# A nanobody against a Streptomyces tetratricopeptide repeat protein

Target: MEGAIEVYRWQAEYDSWHAPALLARLLARHGRGAEAVEVVRAMNSAEDRIVDLLCELLAAEGRAGEGLAHLDALEARGTWEPWELFRLRARLLAACGRLDEAVEEARASSGSGGPYAAEEMARLLADAGRPEEAIAFLDSDRPEHRRTLGLLLIERGRAEEAVPLPRAPRSTTPPPEPEPGPGPAGHGDCPHF

Starting nanobody, numbered sequentially: DVQLVESGGGVVQPGGSLRLSCVASGYDYPADYMGWYRQAPGKEREKVAHIDYRDDIKYADSAKGRFTISRDESKNTVYLQMNSLRPEDTAAYYCRAFYPLISEFYWGQGTLVTVSS

Predicted complex (target, then binder):
Amino acid sequence: MEGAIEVYRWQAEYDSWHAPALLARLLARHGRGAEAVEVVRAMNSAEDRIVDLLCELLAAEGRAGEGLAHLDALEARGTWEPWELFRLRARLLAACGRLDEAVEEARASSGSGGPYAAEEMARLLADAGRPEEAIAFLDSDRPEHRRTLGLLLIERGRAEEAVPLPRAPRSTTPPPEPEPGPGPAGHGDCPHF
Amino acid sequence: DVQLVESGGGVVQPGGSLRLSCVASGYDYPADYMGWYRQAPGKEREKVAHIDYRDDIKYADSAKGRFTISRDESKNTVYLQMNSLRPEDTAAYYCRAFYPLISEFYWGQGTLVTVSS
Repeated sequence: MEGAIEVYRWQAEYDSWHAPALLARLLARHGRGAEAVEVVRAMNSAEDRIVDLLCELLAAEGRAGEGLAHLDALEARGTWEPWELFRLRARLLAACGRLDEAVEEARASSGSGGPYAAEEMARLLADAGRPEEAIAFLDSDRPEHRRTLGLLLIERGRAEEAVPLPRAPRSTTPPPEPEPGPGPAGHGDCPHF
Repeated sequence: DVQLVESGGGVVQPGGSLRLSCVASGYDYPADYMGWYRQAPGKEREKVAHIDYRDDIKYADSAKGRFTISRDESKNTVYLQMNSLRPEDTAAYYCRAFYPLISEFYWGQGTLVTVSS
């Protein structure tokens, strides 16, 4: 274990992404989350996958406020999709007990959360023990929501309500899509939970 | 495990064309958001184009009018048709995908495009 961490640390000096990301995740898994944050910060990059990982690690370390400040700085640069910033902000807010602020932003008519805000909020609300609010964020008439809605209903013992939510027929356009999805590993889509 | 594999890169003369492909595998649901990025030597990675779950397409200014993104859901594949290529388009090109059910992004390992005479 310690030897593997040292090998990944050495490799991280020569690999701009894969080795540092593996090192950070290994450190975090073994209770060395503060070091994992340092590894990712030392990459000193605004690249979106690096920012995603940094926010994940900060939330897991109870340092969500630092993540929120980082996203504020990125917003000023204007290079990110609006929904990517909202997605990360919502996770950070949830991690520090401010989920209602994310809910208010997602419900605003101008919708800074983008095309995936409803699904993101539904997952965050369900993980926070607010499943009826999670379900209410989803619209069964929208094909892209049906899978998430069905999974939430089944998880809550409401499988009969999920039966009328079949997968939309596949088309040449996203987002209608078929089977299957891996369940997130409890919170596998976002470490903020 | 999700894997994105890019192909179609190569060496081409200025004004030429290439078509890049990115095949997604290893996850039972298709990605909803897919995009192309590129990184020239010594520069930061930049967005080139994306297609989202509503079929909304956006291009970087440098790509507008020359590049076309498209997708074939039956093959879990996204394409980038690159026409009127310029030396400035020389870069490693990367595919990126978002899987909303697990709320995760994935990257391919890249395919090299060289535009030179």

All structures and outcomes here are computed, so each effect on binding is a model's informed guess, not a measurement.

## CDR1 and the other loops

The first mutant changes binder D28 and Y29 to P, and S103 to W. D28 has no lasting contact, Y29 rests against target R147, and S103 hydrogen-bonds to target R91 and E120. Does binding get better or worse? Worse, most likely. The model cannot place this mutant reliably, and no single mutation can be blamed, so the starting design remains the parent.

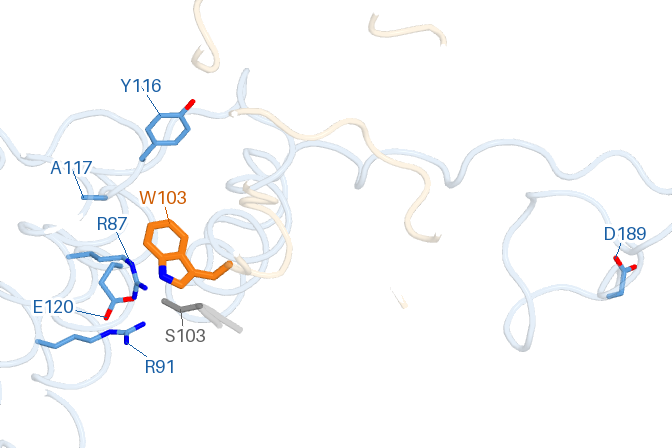
S to W at binder position 103 near target R87, R91 and E120, with the old side chain gray, the new one orange and target residues blue. These views use one predicted model apiece and draw its polar contacts as dashes; the discussion ignores those that don't recur across predictions.

What do D to T at position 28, Y to L at 53 and P to A at 100 do to affinity? Binder Y53 contacts target P115, Y116, R142 and E144, while P100 lies on Y116. Together they raise predicted affinity, and this mutant becomes the parent. T28 hydrogen-bonds to target S171, L53 meets E144, A100 meets E119, and binder D32 gains a backbone hydrogen bond to Y116. Smaller side chains may let the loops settle, though the credit cannot be divided here.

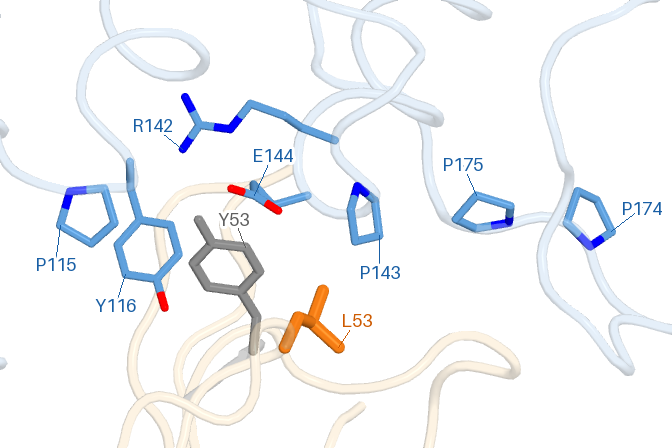
Y to L at binder position 53, near target P115, Y116, R142 and E144.

Binder Y33 leans on target W83. Does Y to D at position 33 compromise binding? No, it is a predicted improvement and is carried forward. D33 only grazes target Y116, but the pose moves and binder K47 gains a salt bridge to target E84. Removing the ring may allow a better fit elsewhere.

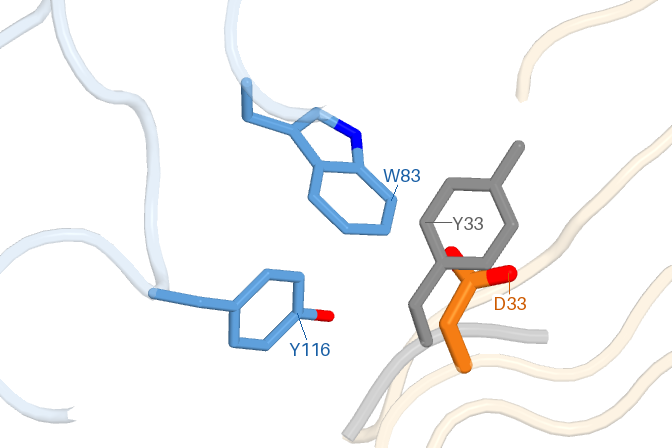
Y to D at binder position 33, with target W83 and Y116.

Binder P30 just brushes target R147. Does a mutant with P to S at position 30 outperform the parent? It does in the prediction, and becomes the new parent. Serine makes equally little contact, but binder L53 now rests on target Y116 and hydrogen-bonds to it through the backbone. The benefit is probably indirect, perhaps from a freer CDR1.

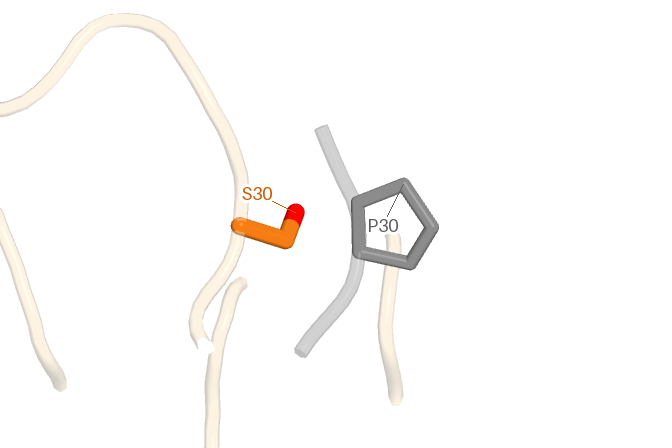
P to S at binder position 30, with no target residue near enough to draw.

## The patch around target D48 and W83

Binder F105 sits against target D48, W83 and R87. How does F to K at position 105 fare? Predicted binding is impaired. Lysine forms salt bridges with target D48 and D52, but leaves W83 and approaches the positive R87, while binder W107 loses its hydrogen bond to D48. The new charge pairs apparently cannot replace aromatic packing.

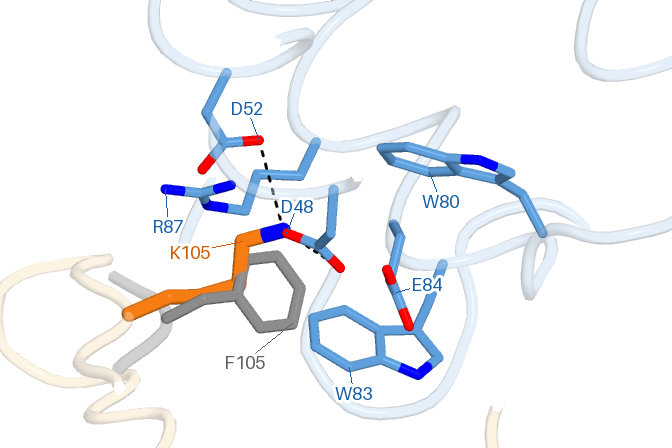
F to K at binder position 105, among target D48, D52, W83 and R87.

Binder R96 forms salt bridges with target D48 and E84. Is binding better or worse with R to S at position 96? Much worse, most likely. Serine reaches neither acid, and the binder also loses the K47 bridge to target E81 and the L53 contacts with Y116. Arginine seems to anchor the wider pose.

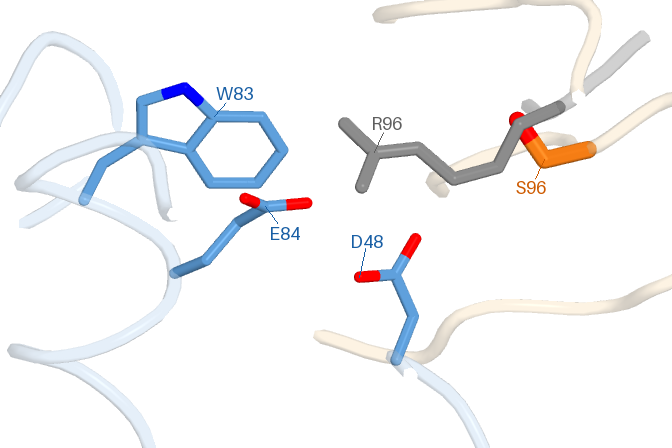
R to S at binder position 96, with target D48, W83 and E84.

## The surface around target Y116 and E144

Binder R54 pairs with target E144 but lies near the like-charged R142. What does R to S at position 54 do to affinity? It is predicted to lower it. Serine makes no stable contact, and binder D33 and L53 slip off target Y116. The bridge is probably worth more than the repulsion costs.

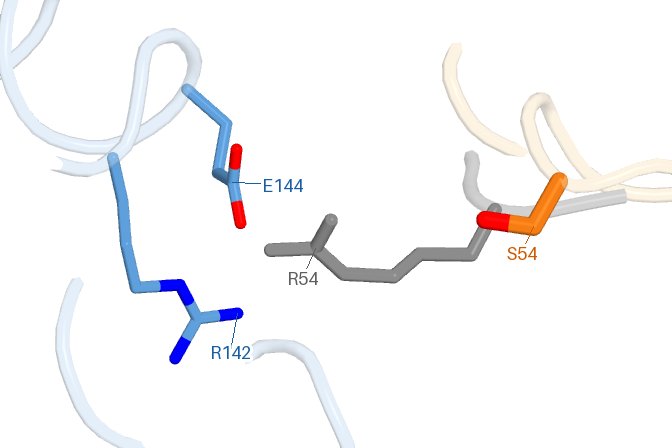
R to S at binder position 54, beside target R142 and E144.

Do D to V at position 33, L to R at 53 and R to E at 54 compromise binding? In the parent, D33 touches target W83 and Y116, L53 touches Y116 and E144, and R54 pairs with E144. Yes, according to the model. V33 keeps both neighbours, and R53 bridges to target E119. However, R53 is close to target R142 and R147, E54 faces E144, and binder D32 lets go of Y116. Repulsion between like charges may contribute.

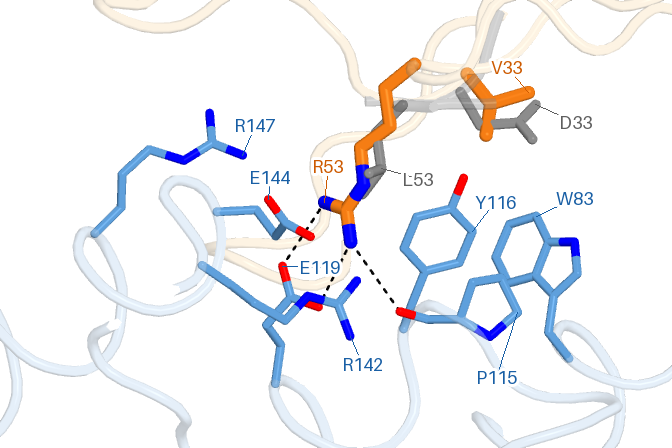
L to R at binder position 53 and D to V at 33, with target W83, Y116, E119, R142, E144 and R147.

Binder D32 holds target Y116 through packing and a backbone hydrogen bond, and pairs with R147. Does D to Y at position 32 beat the parent? No, it is predicted to underperform. Tyrosine lies against target Y116 and E144 and hydrogen-bonds to the E144 backbone. This apparently fails to repay the lost salt bridge and the lost bond to Y116.

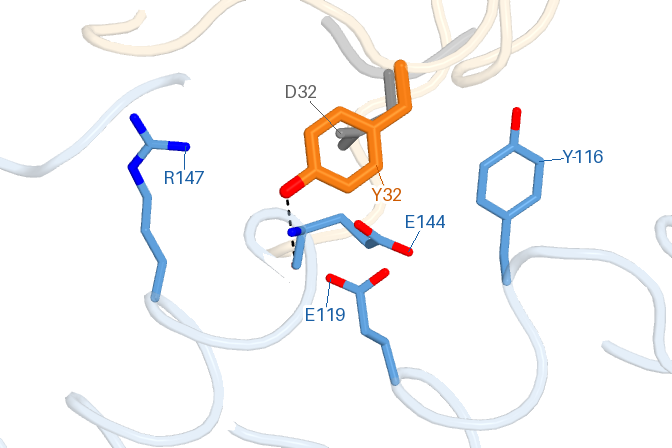
D to Y at binder position 32, among target Y116, E119, E144 and R147.

Binder D52 skims target P115 and Y116, next to L53 on Y116 and R54 on E144. What follows from D to P at position 52, L to F at 53 and R to T at 54? Modelled binding is impaired. F53 keeps leucine's contacts and adds target P115, while P52 and T54 hardly reach the target. The missing E144 bridge is a plausible cause, though it is not isolated here.

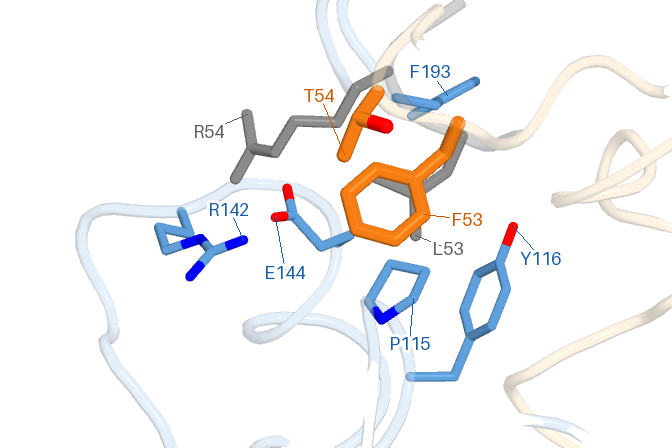
L to F at binder position 53 and R to T at 54, near target P115, Y116, R142 and E144.

## CDR3 and its partners

Is binding better or worse with Y to W at position 27, S to N at 103 and E to G at 104? Binder Y27 has no regular partner, S103 hydrogen-bonds to target R87, R91 and E120, and E104 lies near the like-charged target D52. Far worse, most likely. W27 and G104 make no lasting contacts. N103 still bonds to R87 and E120, but R91 and the backbone bonds are lost, which may explain much of the drop.

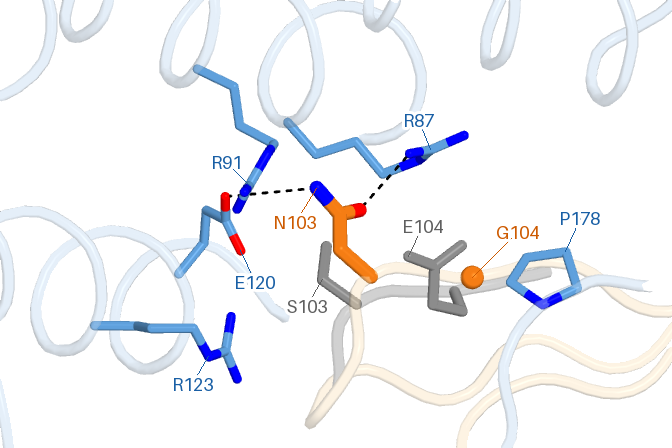
S to N at binder position 103 and E to G at 104, near target R87, R91, E120 and R123.

What does S to D at position 103 alone do to affinity, given serine's bonds to those three target residues? It lowers predicted affinity sharply. Aspartate forms salt bridges with R87 and R91, but confronts E120 and loses the backbone bond to R91. This site of mixed charge seems to suit a small, neutral hydroxyl that can both donate and accept hydrogen bonds.

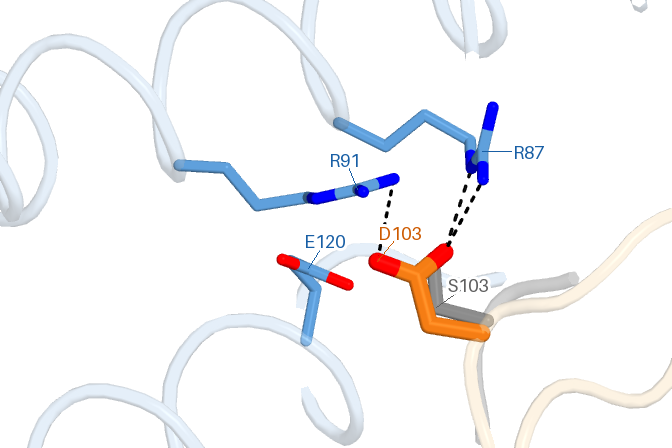
S to D at binder position 103 with target R87, R91 and E120, the old binder laid onto the new pose.

Do R to M at position 54, R to P at 96 and Y to V at 106 compromise binding? Binder R54 pairs with target E144, R96 pairs with D48 and E84, and Y106 grazes P178. Yes, severely, in the prediction. No dependable pose emerges, so the new contacts are unknown. The result is consistent with the cost of removing either arginine alone.

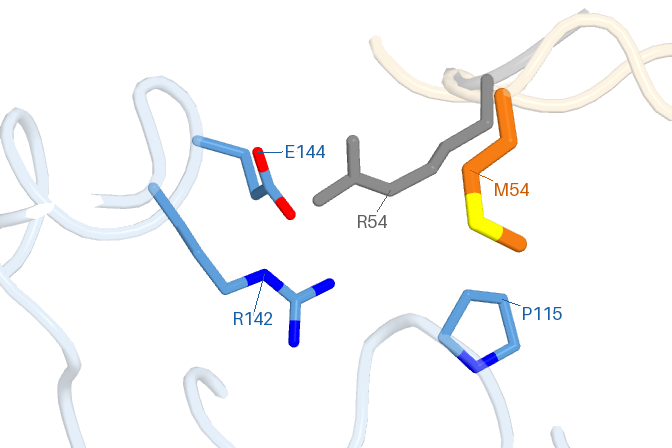
R to M at binder position 54 near target P115, R142 and E144, the mutant laid onto the parent's pose.

Does a mutant with G to V at position 26, S to V at 30 and L to E at 101 outperform the parent? Binder G26 is out of contact, S30 brushes target R147, and L101 nestles among R147, T148, L151 and P169. No, the model places it behind. Neither valine engages the target. E101 pairs with R147 and makes a backbone bond to R123, but gives up the other three neighbours, while binder D32 loses its own bridge to R147. The two acids may compete for that arginine.

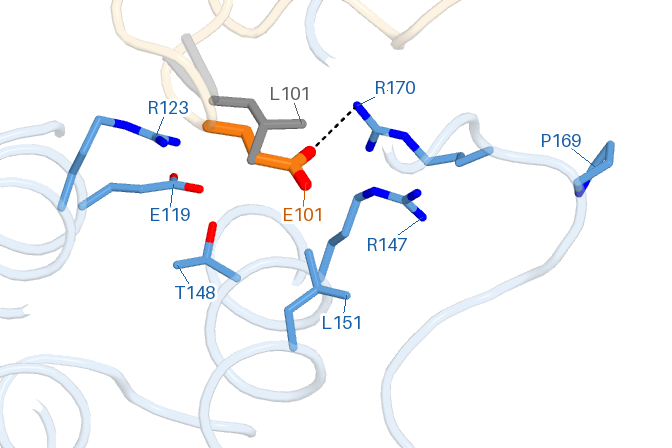
L to E at binder position 101, among target R123, R147, T148, L151 and P169.

What is the result of R to K at position 96, where the binder's arginine bridges target D48 and E84? Binding is predicted to weaken. Lysine keeps both bridges, yet binder W107 loses its hold on D48. Charge alone seems insufficient, and arginine's broader, longer head group may position the neighbours better.

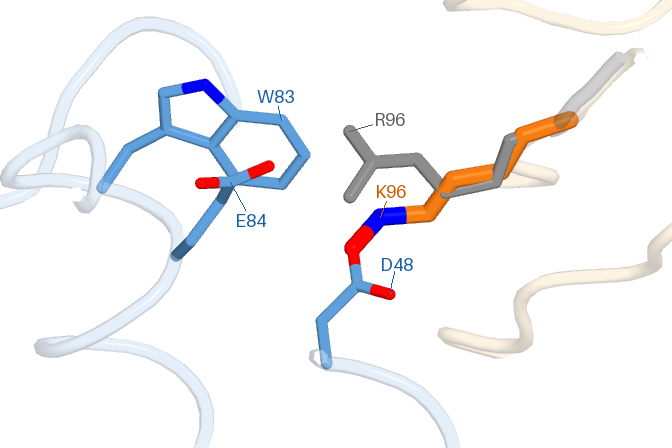
R to K at binder position 96, with target D48, W83 and E84.

Binder A100 lies against target Y116. Is binding better or worse with A to P at position 100, which restores the starting residue? Worse, most likely. Proline still touches Y116, and binder D33 gains a hydrogen bond to it, but D32 loses both its packing and its backbone bond there. Alanine probably leaves D32 more room to settle.

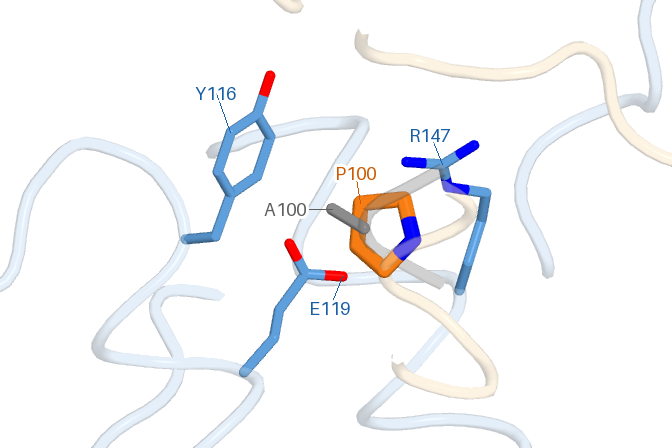
A to P at binder position 100, near target Y116, E119 and R147.

## The whole interface

The best design carries D to T at position 28, P to S at 30, Y to D at 33, Y to L at 53 and P to A at 100. It is predicted to bind far better than the start, with moderate confidence in the modelled interface.

Its sequence: DVQLVESGGGVVQPGGSLRLSCVASGYTYSADDMGWYRQAPGKEREKVAHIDLRDDIKYADSAKGRFTISRDESKNTVYLQMNSLRPEDTAAYYCRAFYALISEFYWGQGTLVTVSS

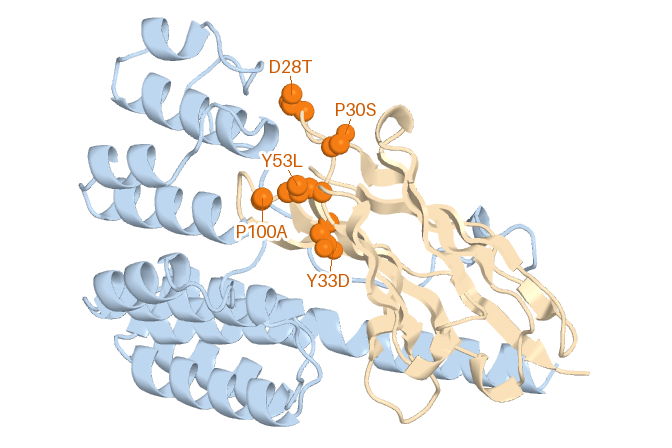
The final complex, with the target pale blue, the binder pale orange and side chains that differ from the start as orange spheres.

The predictions favor arginine at binder position 96 for target D48 and E84, with aromatic F105 against W83 and R87. They favor small, neutral S103 between target R87, R91 and E120. D32 and R54 supply opposite charges to target R147 and E144, and nonpolar L101 appears to suit the patch by L151, though it is only tested alongside other mutations.

Around target Y116, the predictions favor alanine over proline at binder position 100 and aspartate over tyrosine at 33, helped indirectly by serine at 30. They disfavor removing either arginine, putting a ring at 32, or trading established packing and hydrogen bonds for new salt bridges beside like charges.